# Fitting a helical minibinder to a bacterial collagen-like protein

How can a binder cover a surface where greasy side chains lie among negative charges? Burying hydrocarbon is generally favorable, but taking water away from a carboxylate is costly. The strands and loops of this site on a bacterial collagen-like protein present that mixture to a 65-residue minibinder, which meets them with two helices.

Target sequence: MKHSKSLLPLLSILLLTQACTITNEGPRGPQGNDGADGVQIYSSTSTIFADDFDIVDEFVSINEFEWDLLDESTVDEGLVLGYLQFEGTTSWHALPFSTPFENDLVNLRYVFDINSFDLLLEGEVADNNEVNEDLFDGDVLRVVAIPPSLLFKSKGLDYRNYNQVAEFYGLDDE

Starting binder sequence: NGLGPIPTKEEIRAEFDANLAELKARRNSGEISLDEYKEILDPHVLAYLDKMRIERLREAAEAAQ

Predicted complex (target, then binder):
């Protein structure tokens, strides 16, 4: 009597012909801005300035960024990621980011929608906003928008790790 | 004339500031706790950001005509 347990055929995953690396196109033919589908990941890099935060109350301030490449399909079905690099360093920290600073616990998080990416800075010490804003003054914000069509290709990717994301999608440092 | 049915950025901010002042008064009187204040405030901040975004988009569309 053969074993009754099902041992599915282990996996004949042969399809991986994924043309992996050659994301790069052939020669520059007519670049047809195929922006539609075979499209690109969009990224935006900005410097954070303390003076651009608007104080909401004694604990919270906000900084609004316009980003016209952030479209409805990416907002609704894609992925929008923010990363912070402190001035003079090479490490990227995924947002939301939390750290002790000047006897406070500071949180930097974001919200986004079509054409916008907004930072929310929160502290726990009343009226400490101007001090907390200085923590990020001169630092770099990088935002990456991944259209839904490209999410299918990112199995196993750790989106909190910017270097891994950048390597996988071929993002330049420009 | 800019007071049509769509509020200006100044009006959006003024409405937010008024809601914030009322919420702060409730916290300062002890009607709500600090934790309750922060919990109620968060959706007001998000709504303000959303209204400002919508107005920016409307201005951009008008300028493109």
């Amino acid at each position: 009597m053969k074993h009754s347990k099902s041992l599915l055929p282990l996996l004949s995953i042969l399809l991986l012909t994924q043309a992996c690396t050659i994301t790069n196109e052939g020669p520059r033919g007519p670049q047809g801005n195929d922006g539609a589908d075979g499209v690109q990941i969009y990224s935006s890099t900005s410097t954070i300035f303390a003076d651009d935060f608007d104080i909401v109350d004694e604990f919270v301030s906000i900084n609004e960024f316009e980003w016209d490449l952030l479209d409805e399909s990416t907002v609704d079905e894609g992925l929008v990621l923010g990363y912070l690099q402190f001035e003079g360093t090479t490490s990227w920290h995924a947002l939301p980011f939390s750290t002790p600073f000047e006897n406070d616990l500071v949180n930097l998080r974001y919200v986004f929608d079509i054409n916008s990416f907004d930072l929310l800075l929160e502290g726990e010490v009343a009226d400490n906003n101007e001090v907390n804003e200085d923590l990020f003054d001169g630092d770099v914000l990088r935002v990456v928008a991944i259209p839904p069509s490209l999410l299918f290709k990112s199995k196993g990717l750790d989106y909190r790790n910017y270097n891994q994301v950048a390597e996988f999608y071929g993002l330049d440092d420009e | 004339n800019g007071l049509g049915p769509i509020p200006t950025k100044e009006e959006i901010r003024a409405e937010f500031d008024a809601n914030l002042a009322e919420l702060k008064a409730r916290r300062n009187s002890g009607e709500i706790s600090l934790d309750e204040y922060k919990e109620i405030l968060d959706p007001h901040v998000l709504a303000y950001l959303d209204k400002m975004r919508i107005e920016r988009l409307r201005e951009a569309a008008e300028a493109a005509q």

Structures and binding effects alike are computed rather than measured, with a model scoring each interface. Each trial is compared with the working design, the best variant up to that point. All mutations are in the binder, and the target's residues are always marked as such.

## The C-terminal end of helix 2

What does Arg53Asp do to the starting design? It is strongly disfavored by the calculation and is dropped. Arg53 lies against target Asp113 and Ser116, forming a salt bridge with the aspartate, whereas the variant cannot be placed reliably. The charge reversal probably turns attraction into repulsion.

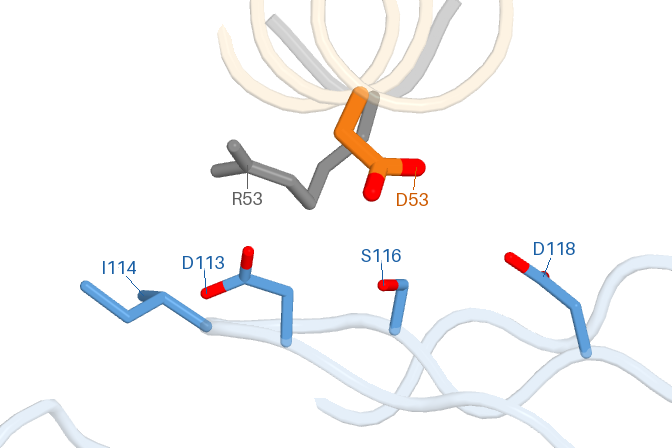
Arg53Asp is overlaid on the earlier design's pose, with the old side chain gray, the new one orange, and target Asp113, Ile114, Ser116 and Asp118 blue. The close-ups each come from a single predicted structure, whose polar contacts are dashed; the discussion ignores those that don't recur across predictions.

How does Met52Lys fare? It is expected to enhance affinity, and the variant becomes the working design. Methionine only grazes target Glu64, while lysine forms a salt bridge with it. Nearby, binder Arg56 gives up its own bridge to that glutamate and gains a hydrogen bond to target Asn115. A flexible chain with a positive tip seems to suit this acidic spot better than a neutral one.

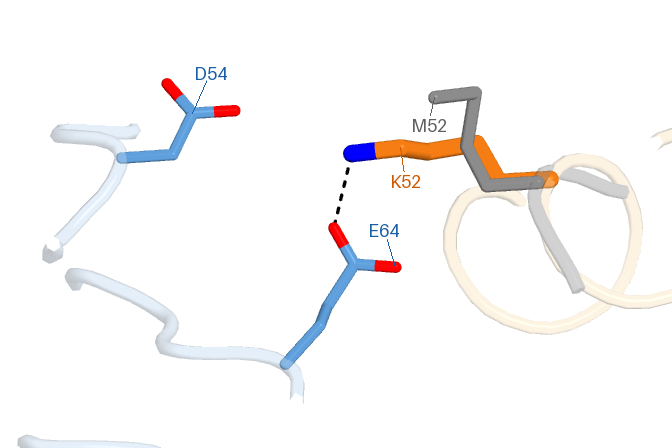
Met52Lys is shown with target Asp54 and Glu64.

What follows from Glu59Lys? It is predicted to be harmless but no help, so Glu59 stays. Neither side chain keeps hold of the target, which may explain the tolerance. Contacts shift elsewhere to no net effect: for example, binder Lys24 gains a salt bridge to target Glu58, while binder Lys38 loses a hydrogen bond to the backbone of target Glu124.

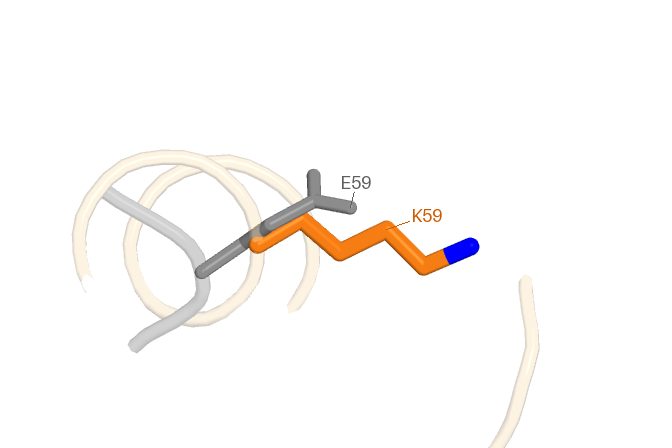
Glu59Lys is shown with no target residue near enough to draw.

## The first half of helix 2

Does Asp42Met change the prediction? The variant is about level by the score and is not kept. Asp42 forms a salt bridge with target Arg109 but also sits near the like charge of target Glu122. Methionine merely brushes those residues and target Val60 and Leu120, and hydrogen bonds from binder Lys38 and Arg56 disappear. Lost attraction and relieved repulsion may roughly cancel.

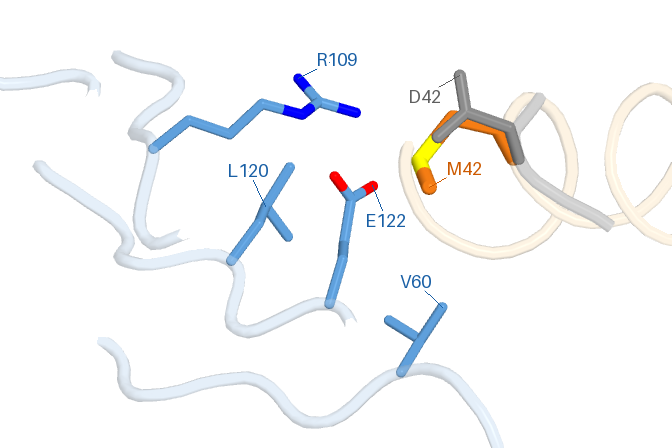
Asp42Met appears with target Val60, Arg109, Leu120 and Glu122.

What is the effect of Leu34Val? Predicted binding is essentially unchanged, and Leu34 remains. Leucine rests on Phe59 in a target loop; valine keeps that contact and also meets target Ala126. Either aliphatic side chain appears adequate against the aromatic ring.

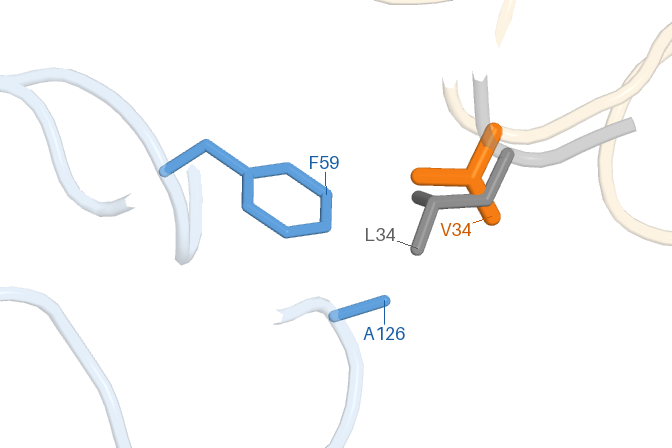
Leu34Val is drawn beside target Phe59 and Ala126.

## Opposite target Glu64 and Glu66

How does Lys52Ala compare with the working design? It is inferior by the score, so Lys52 is retained. The salt bridge to target Glu64 gives way to a glancing touch from alanine. Since both long, neutral methionine and short alanine trail lysine, the charge is probably what counts.

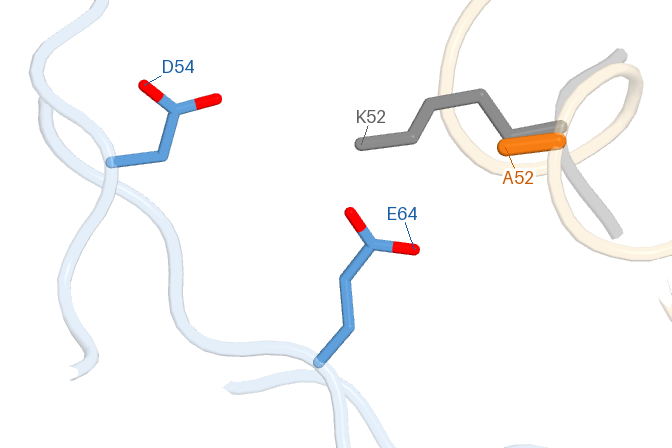
Lys52Ala is shown with target Asp54 and Glu64.

What happens with Arg56Gly? It is expected to reduce affinity sharply and is discarded. Arg56 lies along target Glu66, pairs with its charge and hydrogen-bonds to target Asn115. With glycine, the model finds no trustworthy arrangement of the complex. Both the missing side chain and glycine's tendency to loosen helices could contribute.

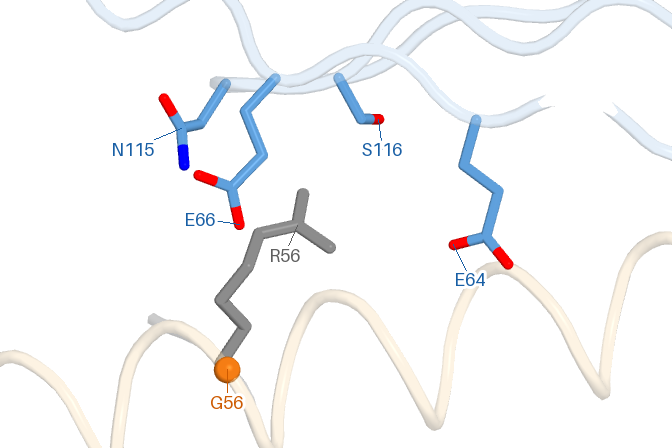
Arg56Gly appears with target Glu64, Glu66, Asn115 and Ser116.

## Across both helices

Where does Leu20Phe rank? It falls far below the working design in the calculation, and Leu20 stays. This helix 1 leucine nestles against target Val56, while the variant yields no dependable binding geometry. Phenylalanine is also hydrophobic, so the likely difficulty is fitting its larger, rigid ring.

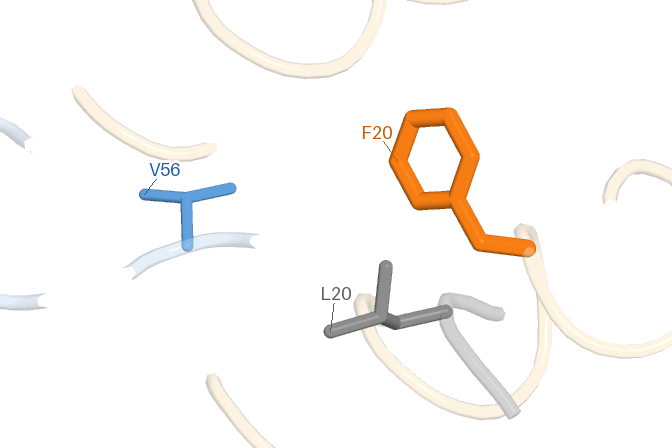
Leu20Phe is drawn beside target Val56.

What does the calculation make of Asp42Glu? The predicted effect is neutral, and Asp42 is kept. Glutamate reproduces both the salt bridge to target Arg109 and the closeness to target Glu122, while binder Arg56 regains its bridge to target Glu64. As in the methionine trial, attraction and repulsion at this position seem to offset each other.

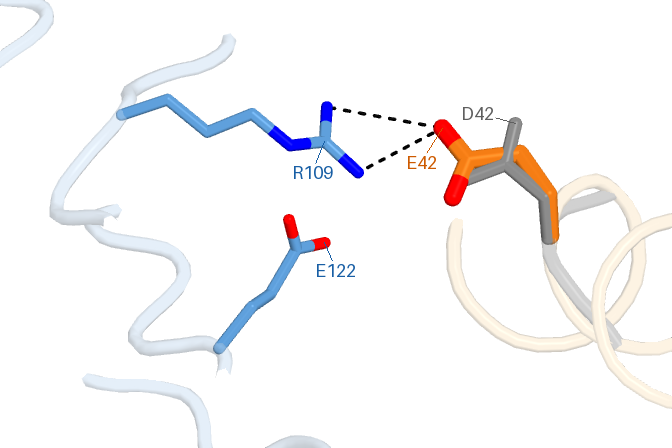
Asp42Glu is shown with target Arg109 and Glu122, the old binder overlaid on the new pose.

How does Glu55Gln turn out? The predicted effect is positive, and Gln55 joins Lys52 in the working design. Neither residue at position 55 makes a lasting contact with the target. Elsewhere, binder Arg13 and Arg53 gain hydrogen bonds to the backbone of target Ile55 and Ile114, respectively, and binder Leu20 slips off target Val56. Removing a negative charge near an acidic target may help, but no direct contact explains the gain.

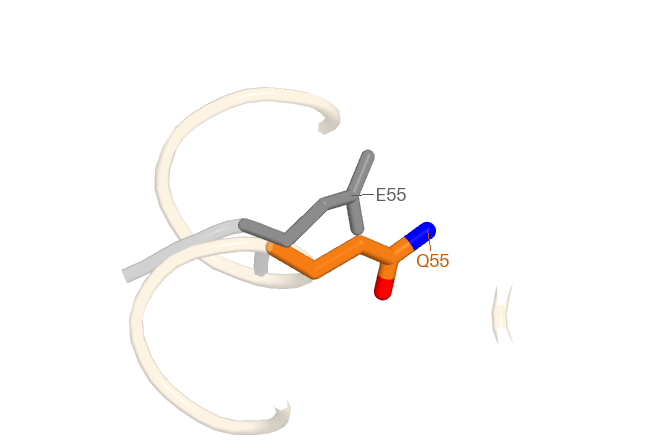
Glu55Gln appears with no target residue within drawing range.

What comes of Phe16Leu? It is favored by the calculation and carried forward. Both side chains press against target Val56, but with leucine, binder Leu20 returns to that valine and binder Arg13 hydrogen-bonds to its backbone. Binder Tyr48 also settles against target Asp54. The smaller residue may let its neighbors fit more closely to this strand.

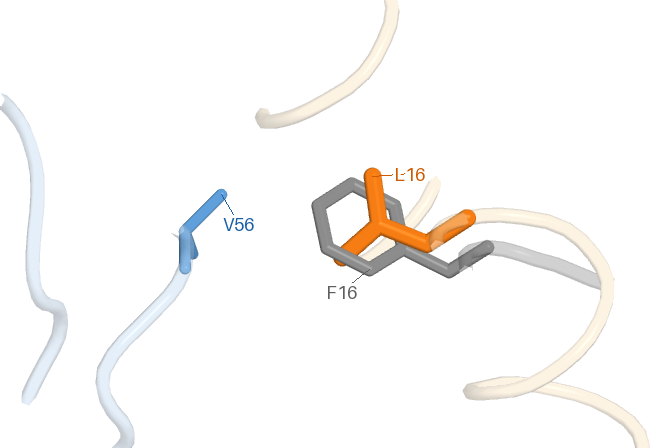
Phe16Leu is shown next to target Val56.

Does Ser29Ala alter anything? Expected affinity stays about the same, and the mutation is not adopted. Neither serine nor alanine engages the target consistently from this helix 1 position, so the hydroxyl appears dispensable.

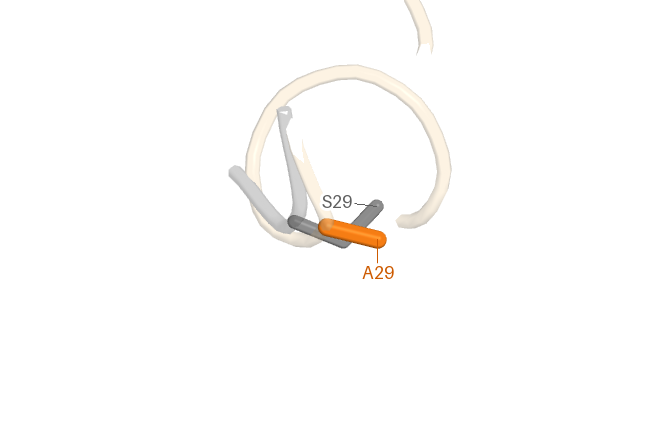
Ser29Ala is pictured with no target residue close enough to include.

What is predicted for Tyr37Trp? The effect is negative in the calculation, and Tyr37 stays. Both residues hydrogen-bond to target Asp57 and lean on target Phe59. Tryptophan also reaches target Val125, and binder Leu34 meets target Asn128. However, binder Leu20 leaves target Val56, and binder Lys38 loses its salt bridge to target Glu124. The bulkier ring may buy new contacts at the expense of more useful ones.

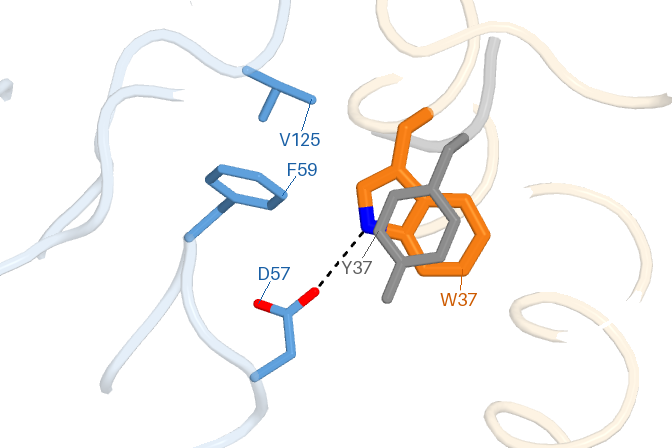
Tyr37Trp appears with target Asp57, Phe59 and Val125, the old binder superimposed on the new pose.

## Along the target's strands

How does the design respond to Leu49Glu? The mutation is predicted to be very harmful and is rejected. Leu49 sits against target Ile62, Glu64 and Asp118. Glutamate still touches the isoleucine but brings its charge close to target Asp54, Glu64 and Asp118, and binder Lys52 no longer lies against target Glu64. Repulsion within this acidic cluster is the likely cause.

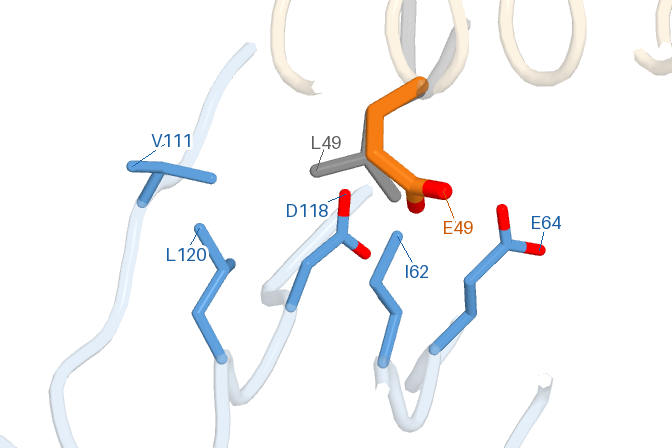
Leu49Glu is drawn among target Ile62, Glu64, Val111, Asp118 and Leu120.

What does Arg13Val do in helix 1? The variant is far inferior by the score and is set aside. Arg13 forms a salt bridge with target Asp54 and hydrogen-bonds to the backbone of target Ile55 and Val56. Valine has no persistent contact, binder Tyr48 loses its hold on target Asp54, and binder Val45 parts from target Val60. A short, nonpolar side chain apparently cannot support this network.

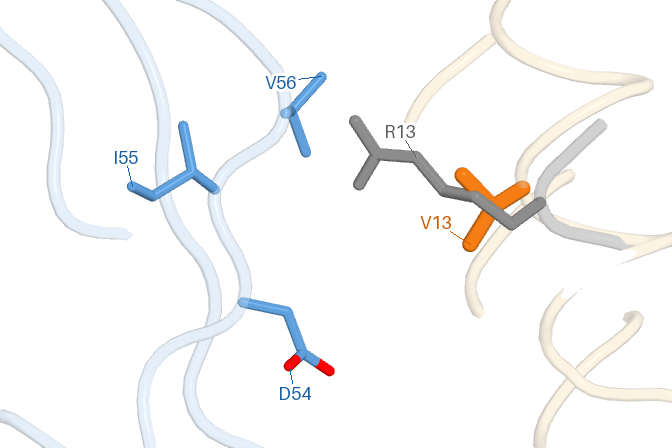
Arg13Val is shown with target Asp54, Ile55 and Val56.

What about Arg13Phe? It is expected to reduce affinity greatly, so the working design stands. The ring lies against target Asp54 and Val56 but cannot supply arginine's salt bridge or hydrogen bonds. Binder Lys9 pairs with target Asp54 instead, and binder Tyr48 moves its hydrogen bond to target Glu64. Filling the space does not seem to replace the polar bonds.

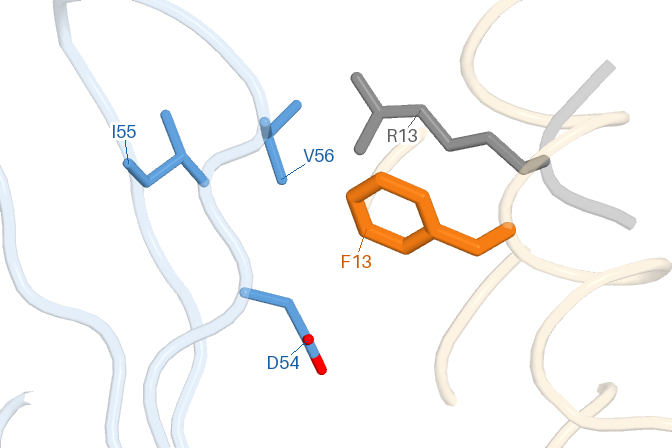
Arg13Phe appears beside target Asp54, Ile55 and Val56.

How does Arg13Asn perform? The calculation disfavors it heavily, and Arg13 remains. Asparagine can donate hydrogen bonds, yet it forms no stable contact here, and binder Tyr48 again lets go of target Asp54. Together, the substitutions suggest that this position depends on arginine's combination of reach, charge and hydrogen-bond donors.

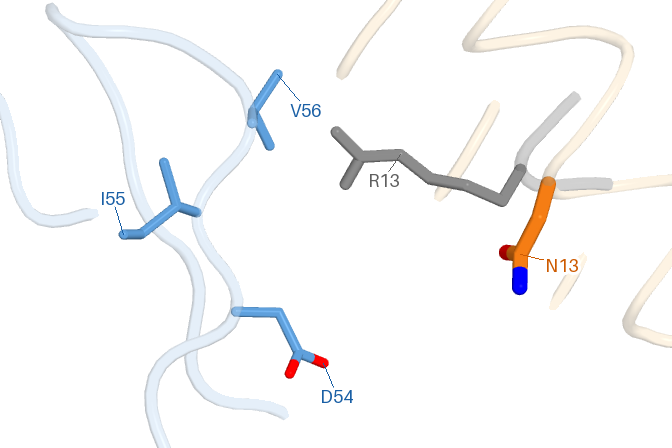
Arg13Asn is drawn with target Asp54, Ile55 and Val56.

## The whole interface

The best design of the series carries Phe16Leu/Met52Lys/Glu55Gln. It is far superior to the start by the score, and its interface is modelled with confidence.

Final binder sequence: NGLGPIPTKEEIRAELDANLAELKARRNSGEISLDEYKEILDPHVLAYLDKKRIQRLREAAEAAQ

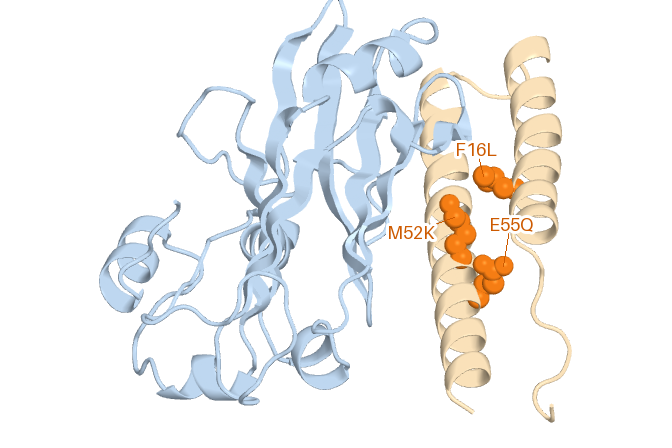
The final complex has the target in pale blue and the binder in pale orange, with the Phe16Leu/Met52Lys/Glu55Gln side chains as orange spheres.

The predictions favor long, positive side chains facing the target's carboxylates. The best supported are binder Arg13 at target Asp54 and the adjoining backbone, binder Lys52 at target Asp54 and Glu64, binder Arg53 at target Asp113, and binder Arg56 at target Glu64 and Glu66.

Among these charges, the predictions favor hydrophobic residues of moderate size: binder Leu16 and Leu20 on target Val56, and binder Leu49 on target Ile62. At binder position 37, tyrosine is preferred to tryptophan beside target Asp57 and Phe59. Glutamine is preferred to glutamate at binder position 55 despite making no steady contact, while positions 29, 34, 42 and 59 tolerate the substitutions tried.

The calculations argue against acids at binder positions 49 and 53, phenylalanine at 16 or 20, and neutral replacements for the basic residues at 13, 52 and 56.